Editing a minibinder against an HNH domain-containing protein

The target is the HNH domain-containing protein of Sporosarcina globispora.

Target sequence: MQIKAVLYWDLRGDTMKLCSDCKLEKSVDDFYSQEKYSKRKGKYIYYQPYCKNCATLRVLKWEDNNRERKNARMKKWSSKPENIPTLRRNQKNYRMRGKQLEWQRNNKDKLREYNKKREEKIHKITDQEWNACKNYFNNECAYCGMTYTEHKNQHNQDLHREHVEPEGKDDLSNCIPSCKNCNSSKGTKLINEWYNISNKKFSVERLTAINKWLNEDYKKYMENNACFLI

Starting binder: SAEELKEALDLLSSAVQAGDEELSKRTMGSIQDSGMDKEEAQDFKAMFLSDDMRVFRETPEGKELLEWFGEEFPEIYEEIIKEL

Backbone model:
Amino acid sequence: MQIKAVLYWDLRGDTMKLCSDCKLEKSVDDFYSQEKYSKRKGKYIYYQPYCKNCATLRVLKWEDNNRERKNARMKKWSSKPENIPTLRRNQKNYRMRGKQLEWQRNNKDKLREYNKKREEKIHKITDQEWNACKNYFNNECAYCGMTYTEHKNQHNQDLHREHVEPEGKDDLSNCIPSCKNCNSSKGTKLINEWYNISNKKFSVERLTAINKWLNEDYKKYMENNACFLI
Amino acid sequence: SAEELKEALDLLSSAVQAGDEELSKRTMGSIQDSGMDKEEAQDFKAMFLSDDMRVFRETPEGKELLEWFGEEFPEIYEEIIKEL
């Protein structure tokens, strides 16, 4: 029962702000702010249009875009004949890729089935829904709290879209963010078999947040895909 | 783009004022790694000199960003210094 939430709202009635990215209404404390100056207003407090979690996501997206441009320049560079000696320094990578391609040619039926399963998972959770899911868990692994930044630095990967129930749905109702290690360690186990007081990463607070998301809060973001409030 | 540069500078100023060292460092690095062209460098000059950035200019991070900019675009940097 959230009677305190109603009273809290009244006490903080003019301190809420809508995040432009995730579309959640949040306390102004969840937004970065700065002092700005204008000749008309003098000093004033400017709040970022997006929450702190979405601010982090924007920076990481900018870093990915910068990396993609650098990789594109390297790909163009490496396709020029005058650069062939440098390409031979990556001979190990080419050899490993060639063996993967040979396997793919010899296992087309297995690859087709694998790609179909992966495509079905990707198609059932939109990028907007996935970003909202990550934001709900503060861009951290829902199980251990490893931040997206730490995970990206260590593994060069986004947090994983964890299927909490292995045989469950492939939509947002069964999805939380997980680091590579927790995702691998849990595998196909049920959450109650793996995430309990015997687990070194266990937190009652995190389990409570996971249960609240899976039972109720995910519905808010699945319903917000038809039109933005413009 | 100029819009992305403005967003990045505004966020950097906010992260610096909040004392968020990791976000500040990453945001500054993203600006530095963006491959700014000369047209965007003129946009940087206008934005950096604006009243909105008055507080940021006096921070160590603001000074560090300006020093980086001066190495990349020395002629535009000199124009900024004249107006400061």
């Amino acid at each position: 029962m959230q009677i305190k939430a109603v009273l809290y709202w009244d006490l903080r009635g003019d301190t809420m702000k809508l995040c432009s990215d995730c579309k959640l209404e949040k306390s102004v404390d969840d937004f970065y702010s700065q002092e700005k100056y204008s000749k008309r207003k003098g000093k004033y407090i400017y709040y970022q249009p997006y929450c702190k979690n979405c601010a982090t996501l924007r920076v990481l997206k900018w870093e990915d875009n910068n990396r993609e441009r650098k990789n594109a320049r390297m790909k163009k560079w490496s396709s020029k004949p005058e650069n062939i000696p440098t390409l031979r320094r990556n001979q190990k990578n080419y050899r490993m890729r060639g063996k993967q391609l040979e396997w793919q040619r010899n296992n087309k039926d297995k690859l087709r089935e694998y790609n179909k399963k992966r495509e079905e998972k990707i198609h059932k959770i939109t990028d907007q829904e996935w970003n909202a899911c990550k934001n709900y868990f503060n861009n951290e692994c829902a199980y251990c709290g490893m931040t997206y930044t730490e995970h990206k630095n260590q593994h060069n990967q986004d947090l994983h879209r964890e299927h909490v129930e292995p045989e469950g749905k492939d939509d947002l109702s069964n999805c939380i963010p997980s680091c590579k290690n927790c995702n691998s360690s849990k595998g196909t186990k049920l959450i109650n078999e793996w995430y309990n007081i015997s687990n070194k990463k266990f937190s009652v607070e995190r389990l409570t947040a996971i249960n609240k998301w899976l039972n109720e809060d995910y519905k808010k973001y699945m319903e917000n895909n038809a039109c933005f409030l413009i | 783009s100029a819009e992305e540069l403005k967003e990045a500078l505004d966020l950097l100023s906010s992260a610096v004022q909040a004392g968020d060292e990791e976000l500040s460092k990453r945001t500054m690095g993203s600006i530095q790694d963006s491959g700014m062209d000369k047209e965007e460098a003129q946009d940087f000059k206008a934005m950096f000199l604006s009243d909105d950035m008055r507080v940021f200019r006096e921070t160590p991070e603001g000074k560090e960003l300006l020093e980086w900019f001066g190495e990349e675009f020395p002629e535009i940097y000199e124009e900024i210094i004249k107006e400061l």

All structures and binding changes here are computed by a model that judges predicted interfaces; none is measured.

Round 1. In p.Leu11Arg + p.Ala18Ile, both sites lie on binder helix 1, where Leu11 rests against target Gln48, Ala55 and Trp62, and Ala18 against target Tyr32. Assuming the binder acquires both edits, the complex is predicted to be far less stable than with the starting design, which remains the reference. No reliable binding arrangement emerges. A charge in a largely nonpolar site may be costly, though neither edit is isolated.

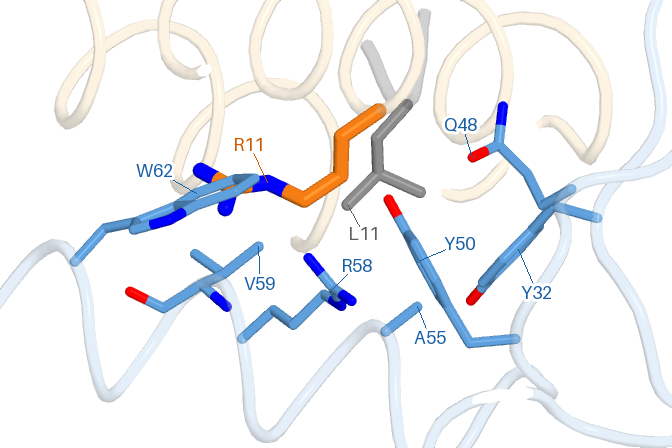
The p.Leu11Arg edit, overlaid on the reference pose near target Gln48, Ala55 and Trp62, with the old side chain gray, the new one orange and target residues blue. Throughout, dashed lines are the polar contacts of just the one model drawn; a bond that most other predictions lack is treated as absent in the text.

Round 2. The pair p.Ser13Tyr + p.Arg54Glu replaces a helix 1 serine hydrogen-bonded to target Gln34 and a helix 4 arginine lying against target Tyr37. With these installed, the binder is expected to prove far inferior. The model cannot place it with confidence, so added bulk and charge reversal both remain suspects.

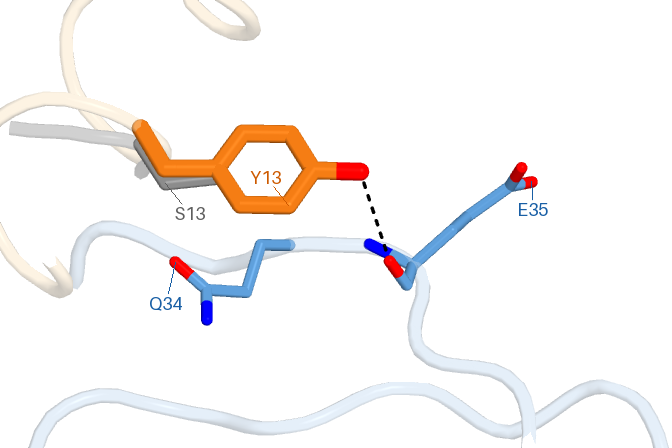
The p.Ser13Tyr edit beside target Gln34 and Glu35.

Round 3. The edit p.Ala8Gln lengthens a helix 1 residue touching target Trp62. The modelled complex is likely tighter, and this variant becomes the reference. Gln8 keeps that contact, perhaps covering more of the ring. Binder Glu4 gains contact with target Trp62 and a salt bridge to Arg69, while helix 2 loses hydrogen bonds to target Asn66 and Arg69.

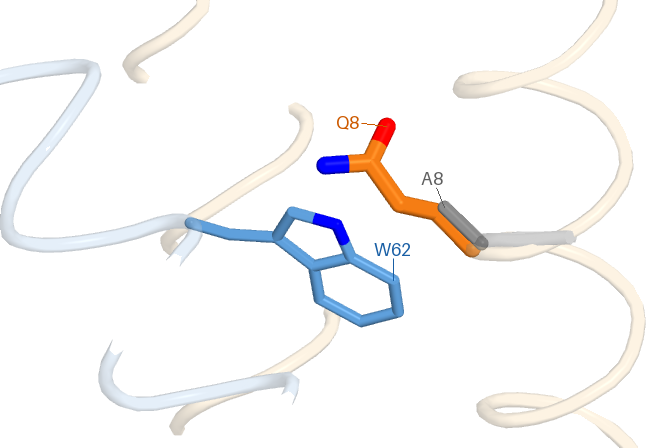
The p.Ala8Gln edit beside target Trp62.

Round 4. On helix 1, p.Asp10Asn + p.Ala15Val replaces an aspartate with a salt bridge to target Lys36 and backbone hydrogen bonds to Gln34 and Gln48, and an alanine grazing target Tyr32. Assuming the binder acquires both, the predicted complex is more stable, making this the reference. Asn10 keeps the backbone bonds and hydrogen-bonds to target Gln34, Lys36 and Tyr46, while Val15 settles against target Tyr32. The polar network, the fuller packing or both may be responsible.

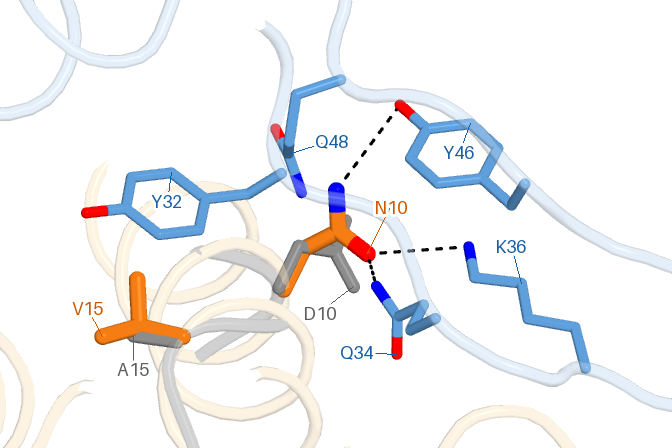
The p.Asp10Asn + p.Ala15Val edits near target Tyr32, Gln34, Lys36 and Tyr46, with the old binder overlaid on the new pose.

Round 5. The edit p.Asp52Glu extends a binder loop residue salt-bridged to target Lys36. The modelled complex is likely no different, so the reference stands. Glu52 keeps the bridge, suggesting that the loop accommodates either length.

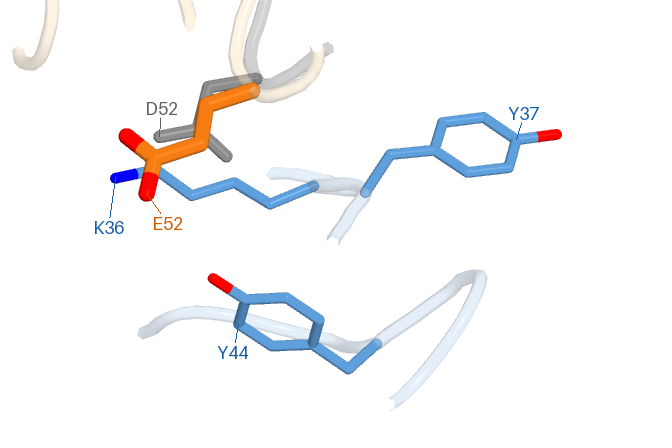
The p.Asp52Glu edit near target Lys36, Tyr37 and Tyr44.

Round 6. The pair p.Gln8Val + p.Leu11Trp alters helix 1 neighbors of target Trp62; the leucine also meets target Gln48, Tyr50 and Ala55. With both installed, the binder is predicted to be far inferior. Val8 still touches target Trp62, but Trp11 trades target Tyr50 and Trp62 for Tyr32 and Val59, and binder Leu23 loses Val59. The indole may be too large, although the valine could contribute.

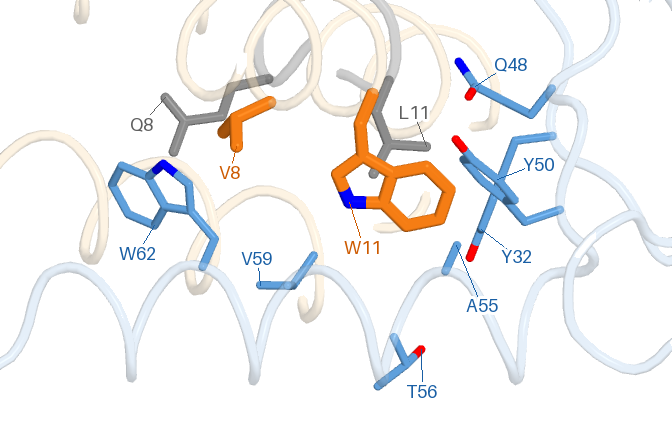
The p.Gln8Val + p.Leu11Trp edits near target Tyr32, Tyr50, Val59 and Trp62.

Round 7. On helix 2, p.Arg26His replaces an arginine salt-bridged to target Glu63. The computed complex is about as tight as with the reference, which stays. His26 touches and hydrogen-bonds to the same glutamate, plausibly compensating for the bridge.

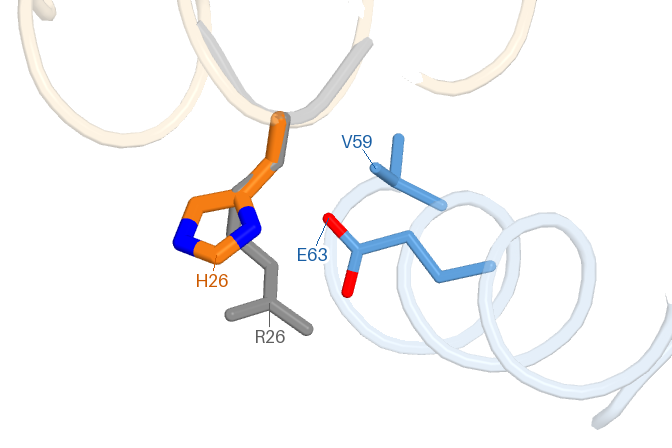
The p.Arg26His edit near target Val59 and Glu63, with the old binder overlaid on the new pose.

Round 8. In p.Ala18Leu + p.Ser30Lys, the helix 1 alanine touches target Tyr32, and the helix 2 serine has a backbone hydrogen bond to target Asn66. Assuming the binder acquires both, the complex is expected to be far less stable. Leu18 keeps its partner and Lys30 reaches target Trp62, but the binder shifts. Its Glu7 and Gln8 leave that tryptophan, and the salt bridge from Glu7 to target Arg58 breaks. Either larger side chain could be displacing helix 1.

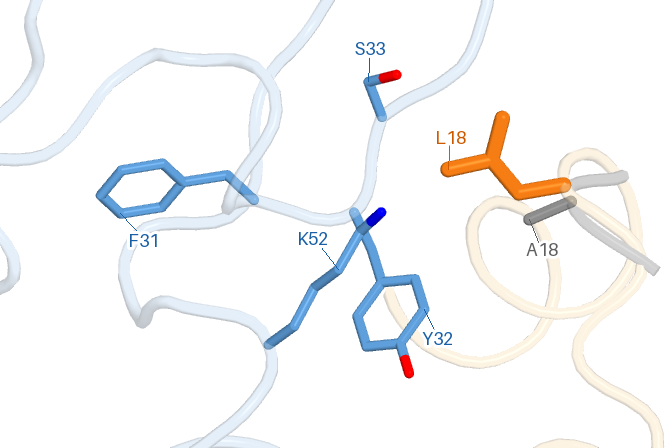
The p.Ala18Leu edit near target Phe31, Tyr32 and Ser33, with the old binder overlaid on the new pose.

Round 9. On helix 2, p.Thr27Ser + p.Asp33Gly trims a threonine brushing target Val59 and Trp62 and an aspartate contacting target Asn66. With these installed, the binder is predicted to prove far inferior. Its placement is uncertain, so contacts offer no explanation, though glycine may destabilize the helix.

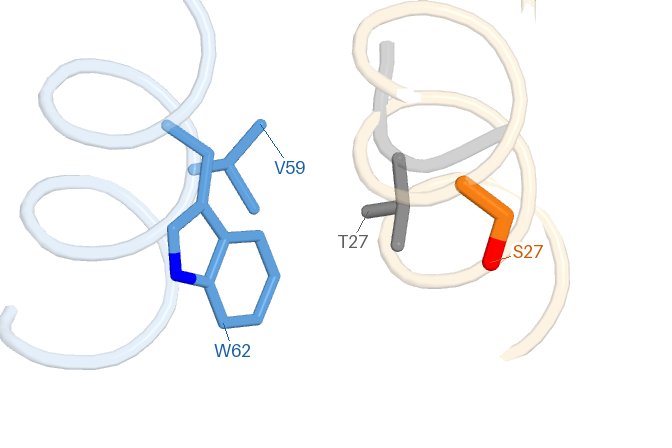
The p.Thr27Ser edit, overlaid on the reference pose near target Val59 and Trp62.

Round 10. The edits are p.Glu7Asp + p.Asp20Phe. Binder Glu7, on helix 1, hydrogen-bonds to target Tyr50, pairs with Arg58 and touches Trp62; binder Asp20, in a loop, hydrogen-bonds to target Tyr32. The modelled complex is likely far looser than with the reference. No dependable pose is found. Shorter reach at position 7 or a lost hydrogen bond at 20 could be responsible.

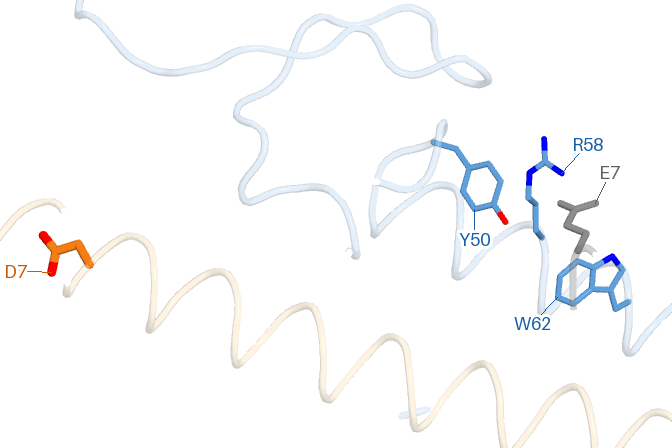
The p.Glu7Asp edit, overlaid on the reference pose near target Tyr50, Arg58 and Trp62.

Round 11. The pair p.Gln17Tyr + p.Asp20Met replaces a helix 1 glutamine, which touches target Gln34 and hydrogen-bonds to the Glu35 backbone, and the loop aspartate bonded to target Tyr32. Assuming the binder acquires both, the predicted complex is far less stable. The model finds no convincing placement, perhaps because neither replacement reproduces the original hydrogen bonding.

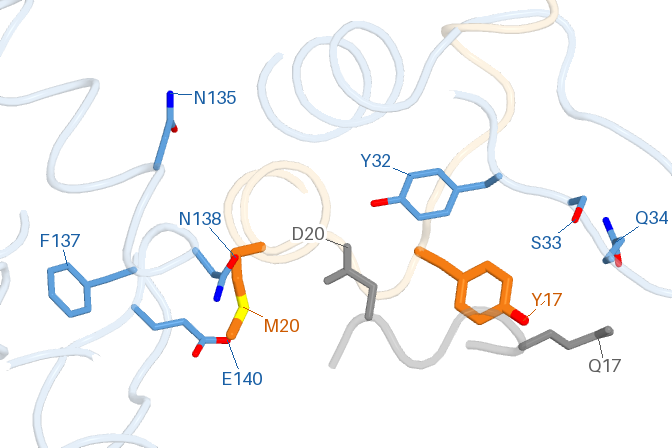
The p.Gln17Tyr + p.Asp20Met edits, overlaid on the reference pose near target Tyr32, Ser33 and Gln34.

Round 12. The edit p.Asn10Ser shortens the helix 1 residue bonded to target Gln34, Lys36, Tyr46 and Gln48. With it installed, the binder is expected to be roughly equivalent, and the reference stays. Ser10 hydrogen-bonds only to target Gln48, suggesting that the wider network is dispensable.

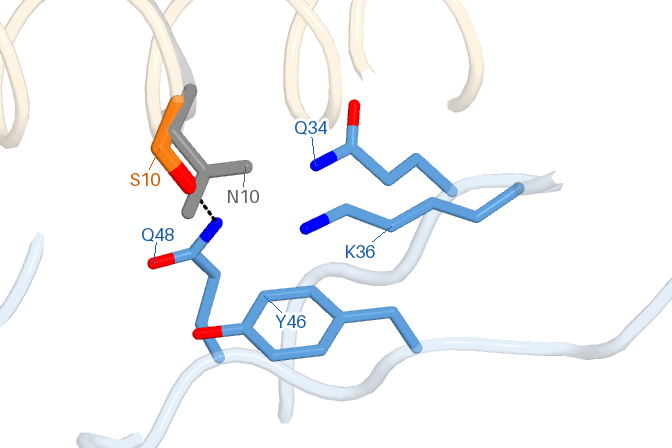
The p.Asn10Ser edit among target Gln34, Lys36, Tyr46 and Gln48.

Round 13. The edit p.Leu11Tyr replaces the helix 1 leucine nestled among target Gln48, Tyr50, Ala55 and Trp62. The computed complex is likely looser than with the reference. Like tryptophan earlier, Tyr11 loses target Tyr50 and reaches Tyr32 and Val59, while binder Leu23 loses Val59. The site appears to suit a compact aliphatic side chain better than a ring.

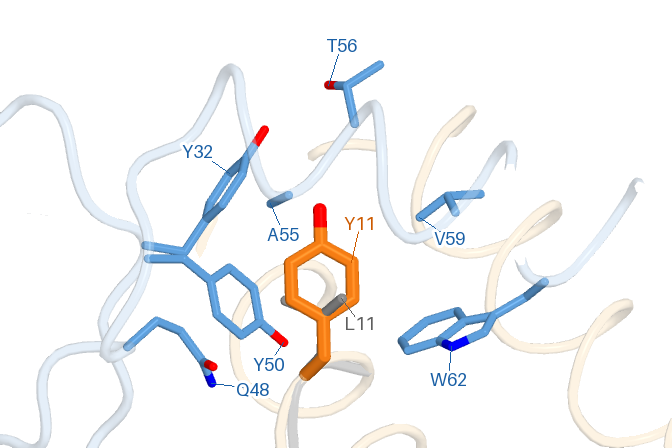
The p.Leu11Tyr edit near target Tyr32, Tyr50, Val59 and Trp62, with the old binder overlaid on the new pose.

Round 14. On helix 6, p.Ile80Leu changes a residue with no lasting target contact. Assuming the binder acquires it, the complex is predicted to be about as stable as before, leaving the reference unchanged. Leu80 likewise makes no persistent contact, which probably explains the result.

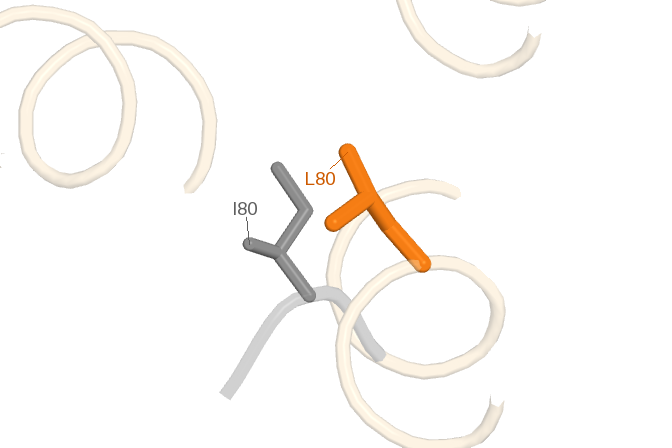
The p.Ile80Leu edit, with no target residue close enough to draw.

Round 15. The edit p.Ser30Thr adds a methyl group to the helix 2 residue with a backbone hydrogen bond to target Asn66. With it installed, the binder is modelled as about equivalent, and the edit is not kept. Thr30 retains the bond and touches target Trp62 and Glu63, apparently to little effect.

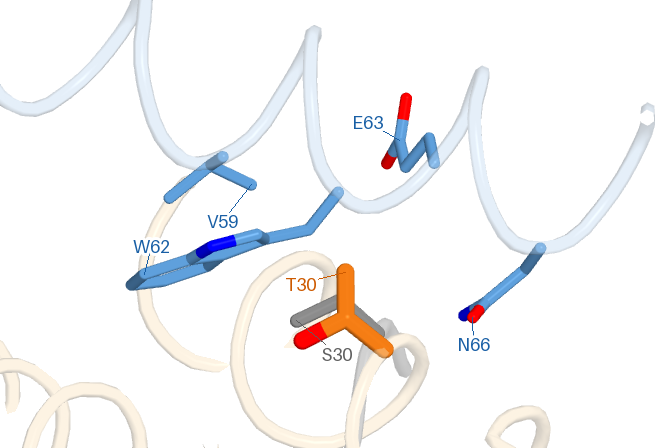
The p.Ser30Thr edit near target Trp62, Glu63 and Asn66.

Round 16. The edit p.Asp52Met removes the binder loop charge paired with target Lys36. The predicted complex is likely no different, so the reference holds. Met52 lies against the lysine without a salt bridge, and binder Asn10 loses its bond to it. Since glutamate and methionine both serve, charge here seems optional.

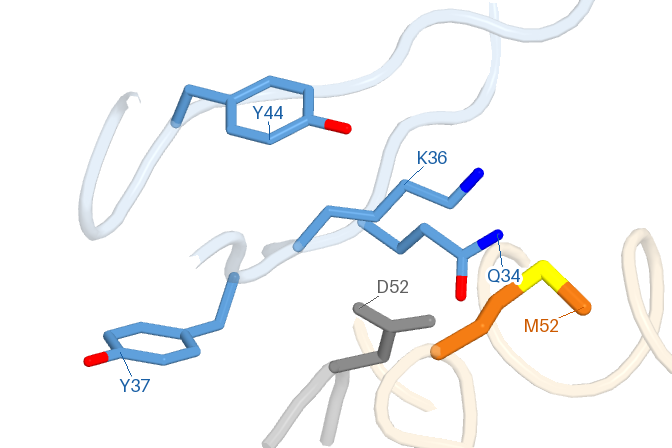
The p.Asp52Met edit near target Lys36, Tyr37 and Tyr44.

Round 17. On its own, p.Glu7Asp shortens the helix 1 acid contacting target Tyr50, Arg58 and Trp62. With it installed, the binder is predicted to prove superior and becomes the reference. Asp7 keeps those interactions and adds packing against target Tyr50, suggesting a snugger fit. Binder Ser30 trades target Asn66 for Trp62, and binder Asp33 reaches target Arg69. The loss in round 10 therefore probably involves p.Asp20Phe, alone or in combination.

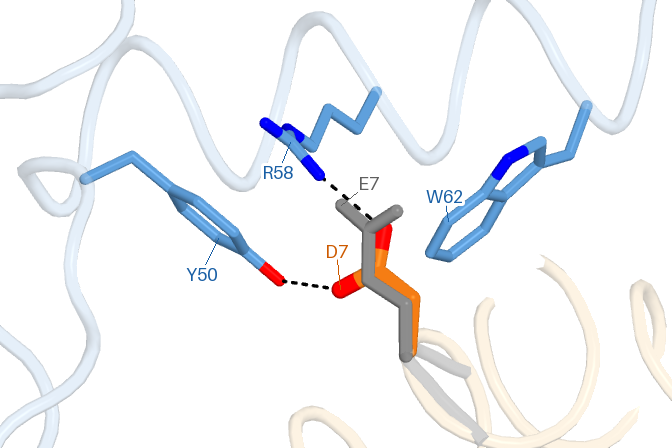
The p.Glu7Asp edit near target Tyr50, Arg58 and Trp62, with the old binder overlaid on the new pose.

The best design overall carries p.Glu7Asp + p.Ala8Gln + p.Asp10Asn + p.Ala15Val. It is predicted to bind far better than the start, through a confidently modelled interface.

Final binder: SAEELKDQLNLLSSVVQAGDEELSKRTMGSIQDSGMDKEEAQDFKAMFLSDDMRVFRETPEGKELLEWFGEEFPEIYEEIIKEL

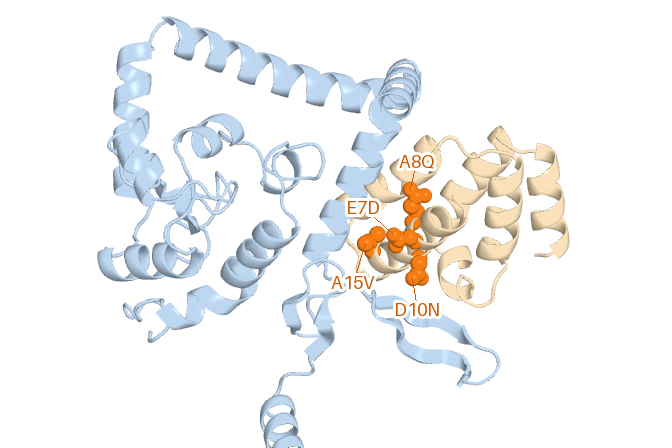
The final complex, with the target pale blue, the binder pale orange and side chains that differ from the start as orange spheres.

The predictions favor an interface carried by binder helix 1. They prefer a short acid at position 7 for target Tyr50 and Arg58, glutamine at 8 beside target Trp62, and leucine at 11 among target Gln48, Tyr50, Ala55 and Trp62. A small neutral polar residue at 10 and valine at 15, against target Tyr32, are favored together, with their separate shares unknown. Binder positions 26 and 52 tolerate losing their salt bridges.

The predictions argue against an aromatic ring at binder position 11. Less certainly, because the edits come in pairs, they discourage arginine at 11, bulky replacements for the hydrogen-bonding Ser13, Gln17 and Asp20, larger residues at 18, lysine at 30, trimming 27 and 33 together, and charge reversal at 54.